Editing a minibinder against Naesvirus Gp46

The target was Gp46 from Naesvirus, shown here as what may be a single domain: MTMNETISAVIDASAPRDVGKRFRVNEISPLVLSGYMLRLVAALKGAEYETLVSELREARADTENPDAALNVVLRTLSGSDPAAVHALVTDLLTHVDIAADPRHPEGFRPLLPTDIRELKTLGDVLIALVVLNLGE

The starting design was a minibinder of 74 residues: SAELFKELKKFAKLHVKAMRKLGMPGAEDRAKLVKENFGDDDDDEDIDEVDIDTEEDALLEAKKLLKLFRKIMN

Backbone model:
Amino acid sequence: MTMNETISAVIDASAPRDVGKRFRVNEISPLVLSGYMLRLVAALKGAEYETLVSELREARADTENPDAALNVVLRTLSGSDPAAVHALVTDLLTHVDIAADPRHPEGFRPLLPTDIRELKTLGDVLIALVVLNLGE
Amino acid sequence: SAELFKELKKFAKLHVKAMRKLGMPGAEDRAKLVKENFGDDDDDEDIDEVDIDTEEDALLEAKKLLKLFRKIMN
Repeated sequence: MTMNETISAVIDASAPRDVGKRFRVNEISPLVLSGYMLRLVAALKGAEYETLVSELREARADTENPDAALNVVLRTLSGSDPAAVHALVTDLLTHVDIAADPRHPEGFRPLLPTDIRELKTLGDVLIALVVLNLGE
Repeated sequence: SAELFKELKKFAKLHVKAMRKLGMPGAEDRAKLVKENFGDDDDDEDIDEVDIDTEEDALLEAKKLLKLFRKIMN
């Protein structure tokens, strides 16, 4: 029997219709994650990936604008192939759990499509997932 | 940068090779995606020389690809 430990990170939603919800983003196996990264590059048509990386690096360094990284992500998703983005985001969100009841902050369950009410929340969750899996 | 994209293309093809060897669903759809978005070139000899016979081999190549992505992010 092989014991596996999964690394995760938790964020709290701050956007108005999602306040009180907690999201747990989970480690993705390297083989699955590398597939997601290739699909992202494909959806951005190659050249836009280098621009995205540069903009995201600058945005993460910008302490005067804490939403800069979120804005880069949202702009990039809006400018990409909509069908490819939808499929990729749907698959990425399968690695996210939610504790929707603030009275039970450790009561995580798999995320449902209707759990996220705000675009800012979606962006924050996706950034947290990326940071956990590609950070450091 | 053109050099980083060339390395990304190489590892994308190795990723497809790994999926095929492991019998993963969607390997051929992934192969088509890689061909359409990263190009089809004649320098596949380096890809053919890499042995991917086990899940551990495939994970090693996936980790190399992710290391490239992390390098770009940092």

Nothing was measured in a laboratory, so every structure and every outcome described here is a computed prediction.

1. The first candidate carried the edit A12V, and its predicted binding was weaker than that of the starting design. A12, in the binder's first helix, had rested against the target's L38. With valine there, the complex could not be modelled reliably, so there were no new contacts to inspect. Valine branches close to the backbone and takes up more room than alanine, which may have been awkward in a helix lying so near the target. The edit was dropped.

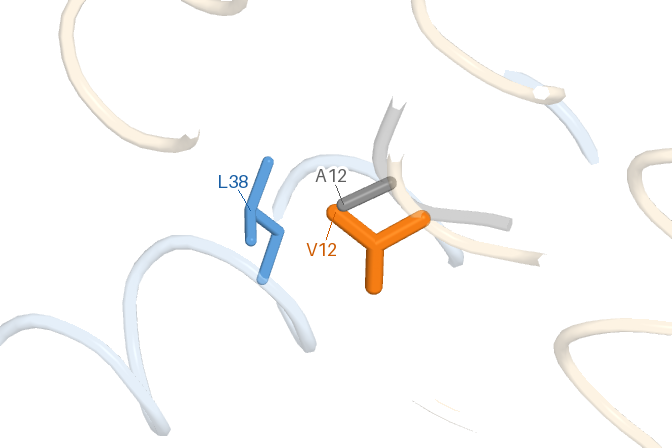
A12V beside the target's L38, with the old side chain in gray, the new one in orange and the target in blue. The close-ups each come from a single predicted structure, whose polar contacts are dashed; the text goes by what most predictions agree on, which may be fewer bonds.

2. The next edit, E7D, also lay in the first helix and was predicted to improve binding. It kept the negative charge and shortened the side chain by one carbon. Neither the glutamate nor the aspartate made a lasting contact with Gp46, so the contacts did not explain the gain. This candidate became the best design so far.

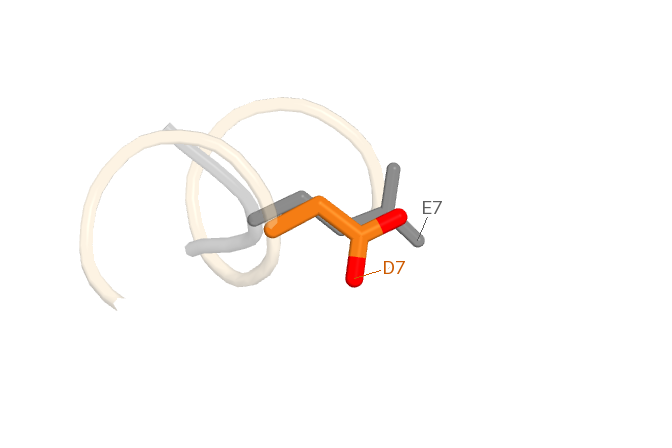
E7D on the binder, with no target residue near enough to be drawn.

3. H15N and L59Q came together, and predicted binding was stronger. In the first helix, H15 had formed a hydrogen bond with the target's S34 and leaned on both S34 and L38. The smaller asparagine kept that bond and the contact with L38. In the fourth helix, L59 had lain against the target's P30, whereas glutamine lay against L31 and hydrogen-bonded to its backbone. An amide can pair with exposed backbone as leucine cannot, which may have helped, though the two edits were not tested separately. Both were carried forward.

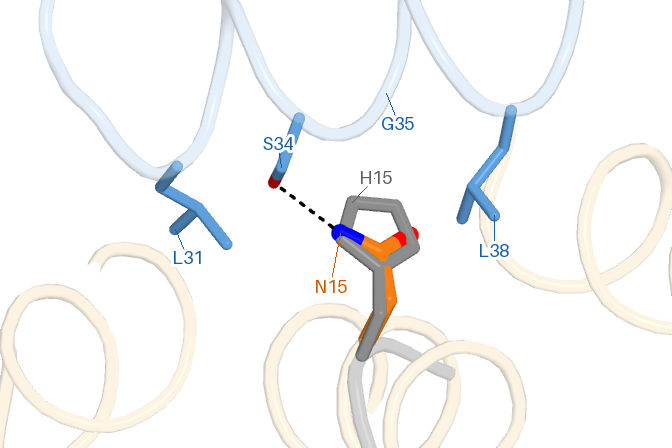
H15N with the target's L31, S34, G35 and L38.

4. This candidate combined R30L, Q59L and L66K, and was predicted to bind far more weakly than the best design so far. R30, in the binder's second helix, had sat against the target's G35, Q59 had supplied the backbone hydrogen bond to L31, and L66, in the fourth helix, had nestled among the target's P30, L33 and S34. No dependable complex emerged after the edits. They removed two side chains capable of hydrogen bonding and put a charge where leucine had covered a largely nonpolar patch. Any of these might have been costly, and all three were discarded.

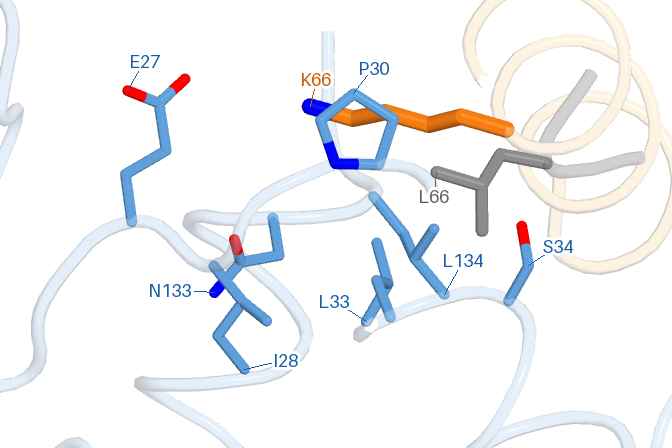
L66K among the target's E27, I28, P30, L33, S34, N133 and L134.

5. The single edit A62Y was predicted to impair binding severely. A62, in the fourth helix, had been in contact with the target's P30 and L31, and the tyrosine version could not be placed on the target with confidence. Exchanging a methyl group for an aromatic ring demands space, and perhaps this particular sequence could not make the adjustment. The best design so far was unchanged.

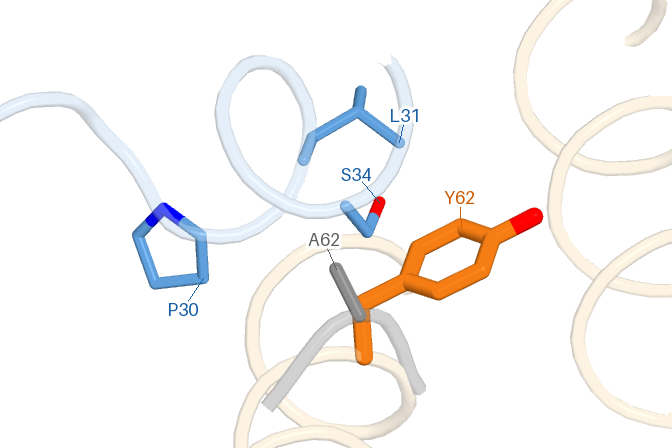
A62Y next to the target's P30, L31 and S34.

6. With L22E and R30L together, predicted binding was much weaker. L22, in the first helix, had only grazed the target's L31, while R30 had lain against G35. Again the modelled complex was too uncertain to read. R30L had now appeared in two candidates that lost heavily, which suggested that leucine was a poor substitute for the long, polar arginine. A new negative charge near the target's nonpolar L31 could also have been responsible, however. Neither edit was kept.

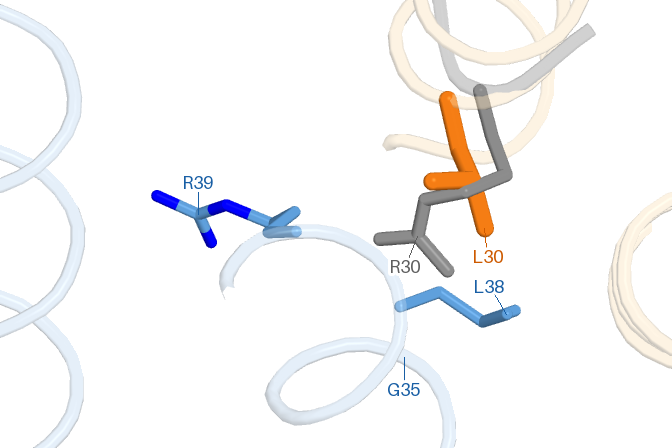
R30L facing the target's G35, L38 and R39.

7. I72D, near the end of the fourth helix, gave weaker predicted binding. The isoleucine had been seated against the target's Y49 and V53. Aspartate still touched V53 and made a hydrogen bond to R57 through its own backbone, but the contact with Y49 was gone. Elsewhere, the binder's L8 came to rest on the target's V41. Those additions apparently did not make up for the loss of nonpolar bulk at this end of the helix, and the candidate was set aside.

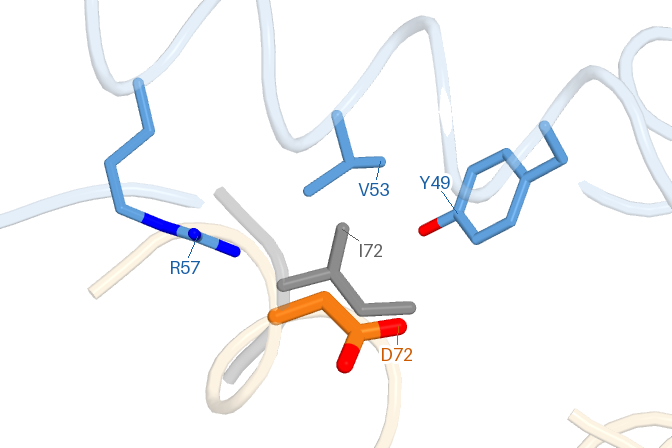
I72D with the target's Y49, V53 and R57.

8. The next candidate paired I72D with M73L, and this was predicted to improve binding over the best design so far. D72 gave up the isoleucine's contacts with the target's Y49 and V53 and made the backbone hydrogen bond to R57. M73 had offered only a backbone hydrogen bond to the target's R60, whereas leucine kept that bond and also settled against V53 and L134. At the other end of the chain, the binder's F5 gained a contact with the target's G46. Since I72D alone had been unfavorable, M73L made the difference in this background, plausibly by supplying nonpolar contact from the neighboring position. Both edits were carried forward.

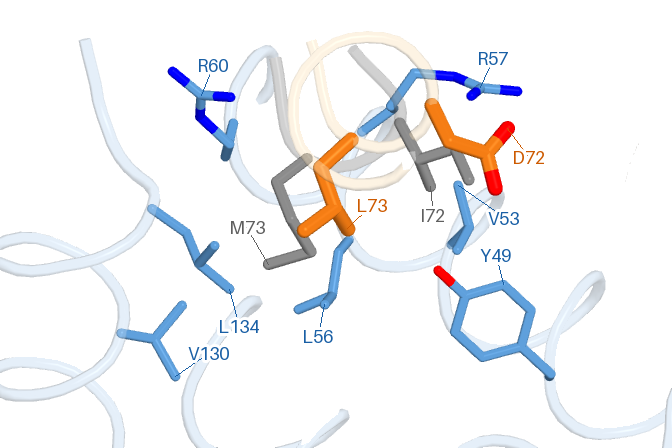
M73L and I72D near the target's Y49, V53, L56, R57, R60, V130 and L134.

9. K35E was tried along with A62Y, and predicted binding fell sharply. K35, in the second helix, had no persistent contact with the target, while A62 still lay against the target's P30 and L31. The candidate yielded no trustworthy arrangement of the two proteins. The result resembled that of A62Y alone in candidate 5, so the effect of reversing the charge at position 35 could not be separated out. Both edits were dropped.

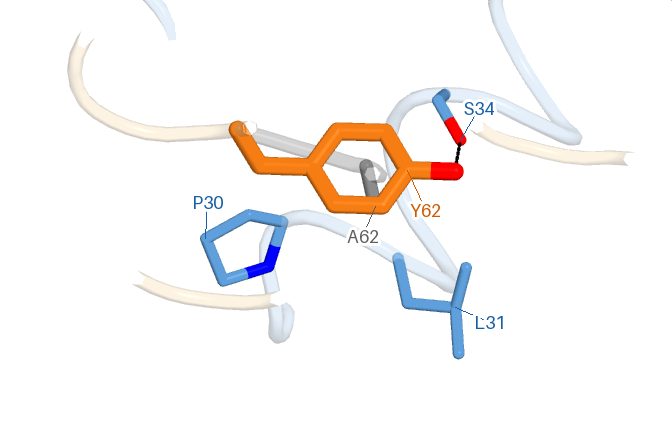
A62Y with the target's P30, L31 and S34.

10. L65F and D72I, both in the fourth helix, were together predicted to impair binding. Phenylalanine at position 65 touched the same target residues as leucine had, S34 and L38, so the larger ring found no new partner. The restored isoleucine met the target's V53 but lacked the backbone hydrogen bond to R57. The binder's F5 also lost its contact with G46. Its R30 moved away from the target's R39, but any relief of repulsion between the two positive charges was evidently not enough. Either edit could have caused the decline, and the design kept L65 and D72.

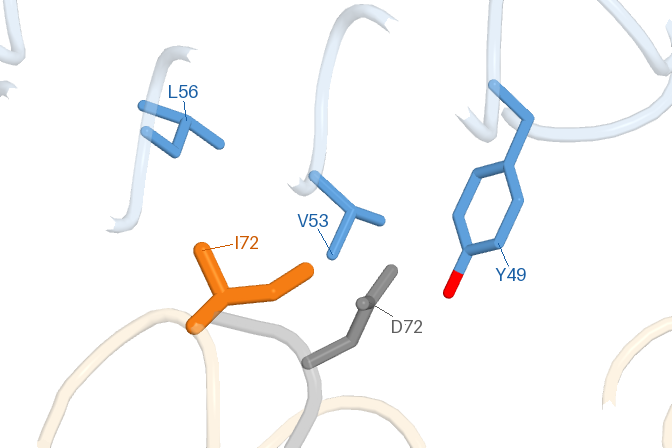
D72I near the target's Y49, V53 and L56, with the old binder laid onto the new pose.

11. For S1N with F69W, predicted binding was far weaker. At the binder's first residue, the hydrogen bond to the target's E50 came from the backbone and survived the edit. In the fourth helix, tryptophan touched the same target residues as F69 had, namely M37, V41 and Y49. The only contact lost was a hydrogen bond from the binder's N74 to the target's R60, which seemed little for so large a drop. The bulkier ring may have fitted less well and shifted the end of the helix, although S1N could not be excluded as a cause. Neither edit was retained.

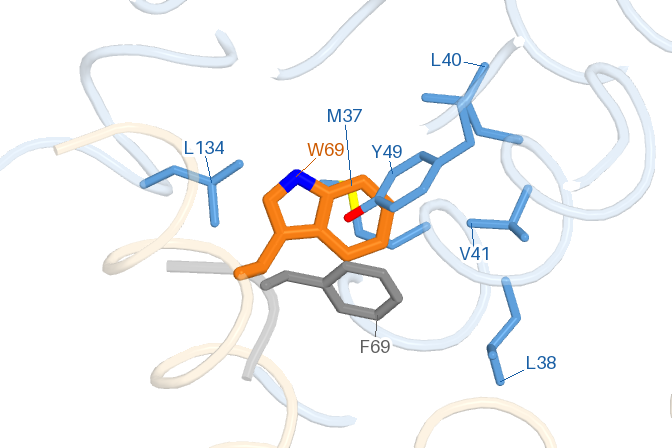
F69W among the target's M37, L38, L40, V41, Y49 and L134.

12. The pair L22Y and N37S also weakened predicted binding greatly. Tyrosine at position 22 lost the leucine's faint contact with the target's L31. In the second helix, N37 had rested on the target's A42, while serine touched V41 and hydrogen-bonded to the backbone of L38. The changes spread further: the binder's M19 reached L31, and its R30 formed hydrogen bonds to the target's S34 and the backbone of L31. Meanwhile, the binder's A12 and N15 both left L38, and N15 lost its bond to S34. The first helix seemed to have shifted, and new hydrogen bonds did not guarantee a better prediction. The candidate was discarded.

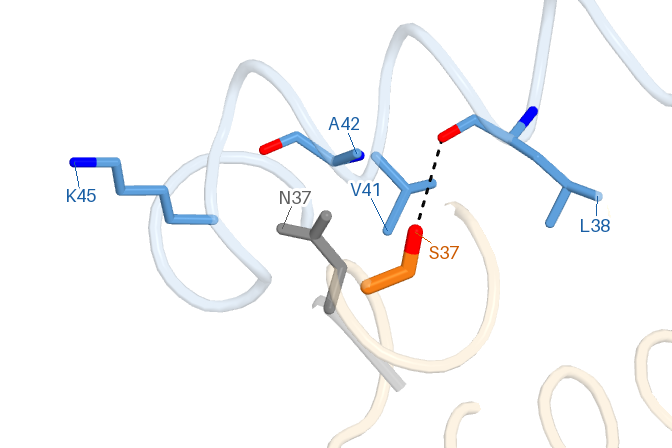
N37S with the target's L38, V41, A42 and K45.

13. This candidate brought together F11Y, I47V and A62Y, and its predicted binding was stronger. Position 11, in the first helix, and position 47, in the third, had no regular contact with the target before or after. Y62 lay against the target's P30 and L31, as alanine had. Around them the interface adjusted, with the binder's L8 meeting V41 and its M19 meeting L31. The binder's R30 left the target's G35, drew away from the like charge of R39 and hydrogen-bonded to the backbone of L31, while N15 lost its contact with L38. Tyrosine at position 62 could therefore be accommodated, despite candidates 5 and 9. Perhaps F11Y or I47V altered the binder's internal packing to allow it, but no single edit could be credited. All three entered the best design so far.

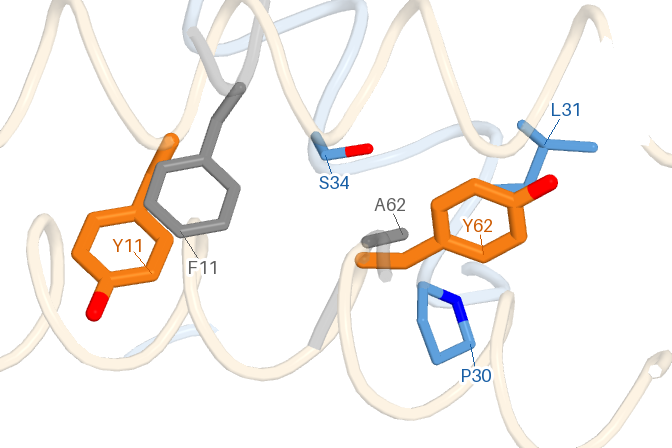
A62Y and F11Y, shown with the target's P30, L31 and S34.

14. F38H and F69M were jointly predicted to impair binding heavily. F38, in the second helix, had covered the target's L38 and V41, and F69 had covered M37, V41 and Y49, so the two rings converged on one hydrophobic stretch. Their replacements left no reliable model of the complex. Histidine is smaller and more polar, and methionine is flexible and lacks a flat face, so together they probably covered that stretch poorly. Both phenylalanines stayed.

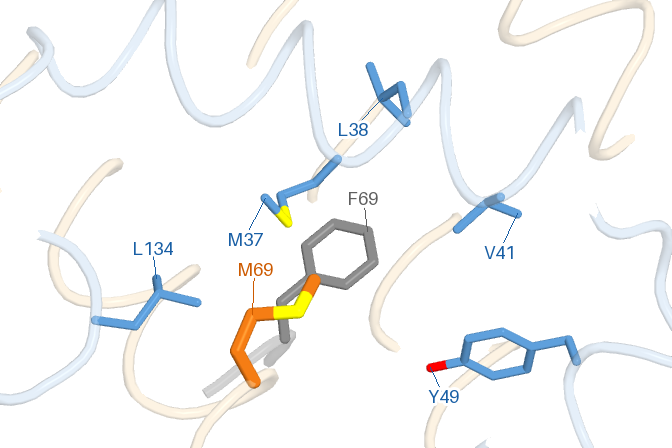
F69M surrounded by the target's M37, L38, V41, Y49 and L134.

15. L66K was then tried by itself, and predicted binding was far weaker. The leucine had fitted against the target's P30, L33 and S34, and with lysine the binder's position became uncertain. Burying a charged amine against a largely nonpolar surface is costly, which was the likely reason. The result also suggested that L66K could have been enough to account for candidate 4. The edit was rejected.

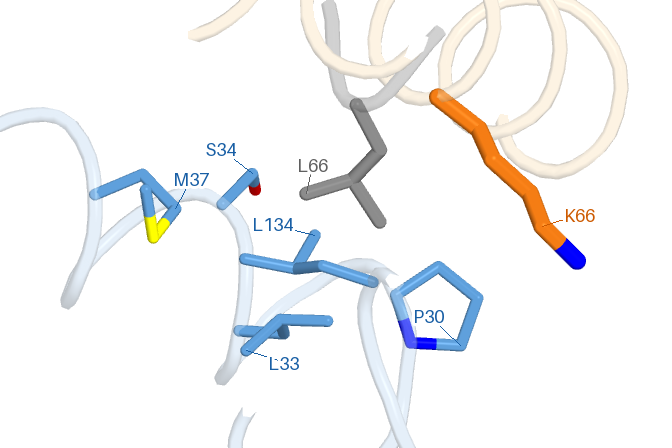
L66K near the target's P30, L33, S34, M37 and L134, with the variant laid onto the earlier design's pose.

16. F69Y added just one hydroxyl group and was predicted to weaken binding substantially. The ring still touched the target's M37 and Y49 but no longer reached V41. The binder's F5, L8 and M24 also lost their respective contacts with G46, V41 and L31. In exchange, its N37 gained hydrogen bonds to the backbone of the target's L38 and A42, and its L65 touched S34. A reasonable inference was that this hydrophobic site had little room for a polar tip, and that accommodating one disturbed the wider interface. With tryptophan and methionine also found in losing candidates, phenylalanine looked the best match, and it remained.

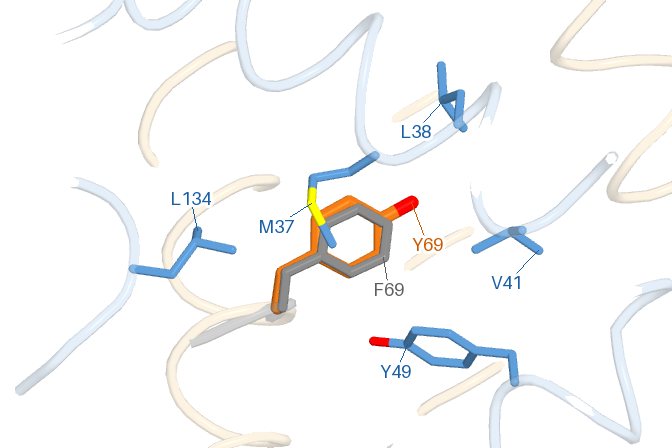
F69Y among the target's M37, L38, V41, Y49 and L134.

17. N15V and R30Q together made predicted binding much weaker. N15 had hydrogen-bonded to the target's S34, and R30 had bonded to both S34 and the backbone of L31 while lying along L38. No convincing complex was obtained for the candidate. Valine has no side-chain group for hydrogen bonding, and glutamine is shorter than arginine and uncharged, so the pair may have dismantled the polar network around S34. Their individual shares were unknown, and neither was carried forward.

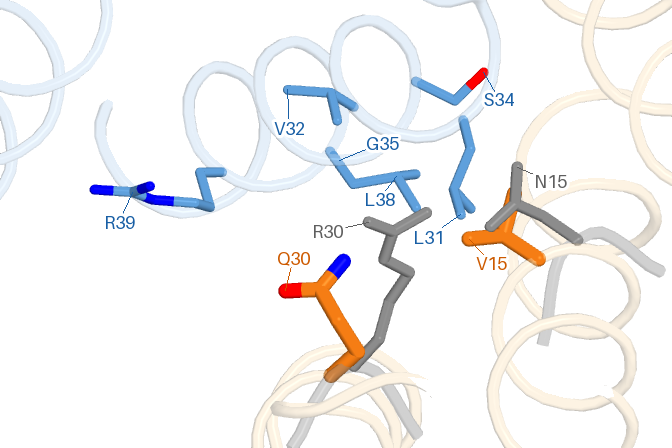
R30Q and N15V with the target's L31, V32, S34, G35, L38 and R39.

The best design overall was candidate 13, which carried E7D, F11Y, H15N, I47V, L59Q, A62Y, I72D and M73L. Its interface was modelled with confidence, and its predicted binding was far stronger than that of the starting design.

Its sequence was: SAELFKDLKKYAKLNVKAMRKLGMPGAEDRAKLVKENFGDDDDDEDVDEVDIDTEEDAQLEYKKLLKLFRKDLN

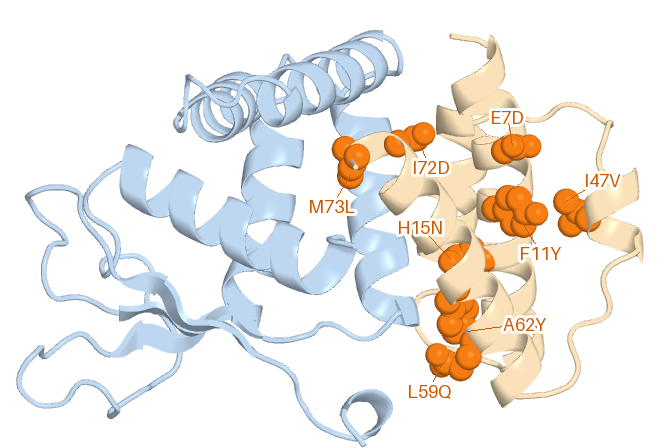
The whole final complex, with the target in pale blue, the binder in pale orange and the side chains that differ from the start as orange spheres.

Taken together, the predictions favored a binder that covered the target's helical stretch from P30 to A42 with closely fitted nonpolar side chains. The clearest preferences were for leucine at binder position 66, against P30, L33 and S34, and phenylalanine at position 69, against M37, V41 and Y49. The binder's F38, L8, L33 and L65 completed the cover over L38 and V41, while its M19, M24 and Y62 gathered around L31. Within this surface, the target's S34 was best served by hydrogen-bonding partners, asparagine at position 15 and arginine at position 30, although the evidence for both came from combined edits.

At the binder's far end, the predictions favored aspartate at position 72 when leucine accompanied it at 73. In the final model, D72 hydrogen-bonded to the target's Y49 and, through its backbone, to R57, though L73 no longer showed a lasting contact. The changes to avoid were a charge at position 66, a hydroxyl or probably a larger ring at 69, and valine at 12 in the starting design, and every candidate that replaced R30 also fared badly. Tyrosine at 62 was favored only alongside F11Y and I47V, so a side chain's predicted value against Gp46 depended on the rest of the binder as well as on the patch it faced.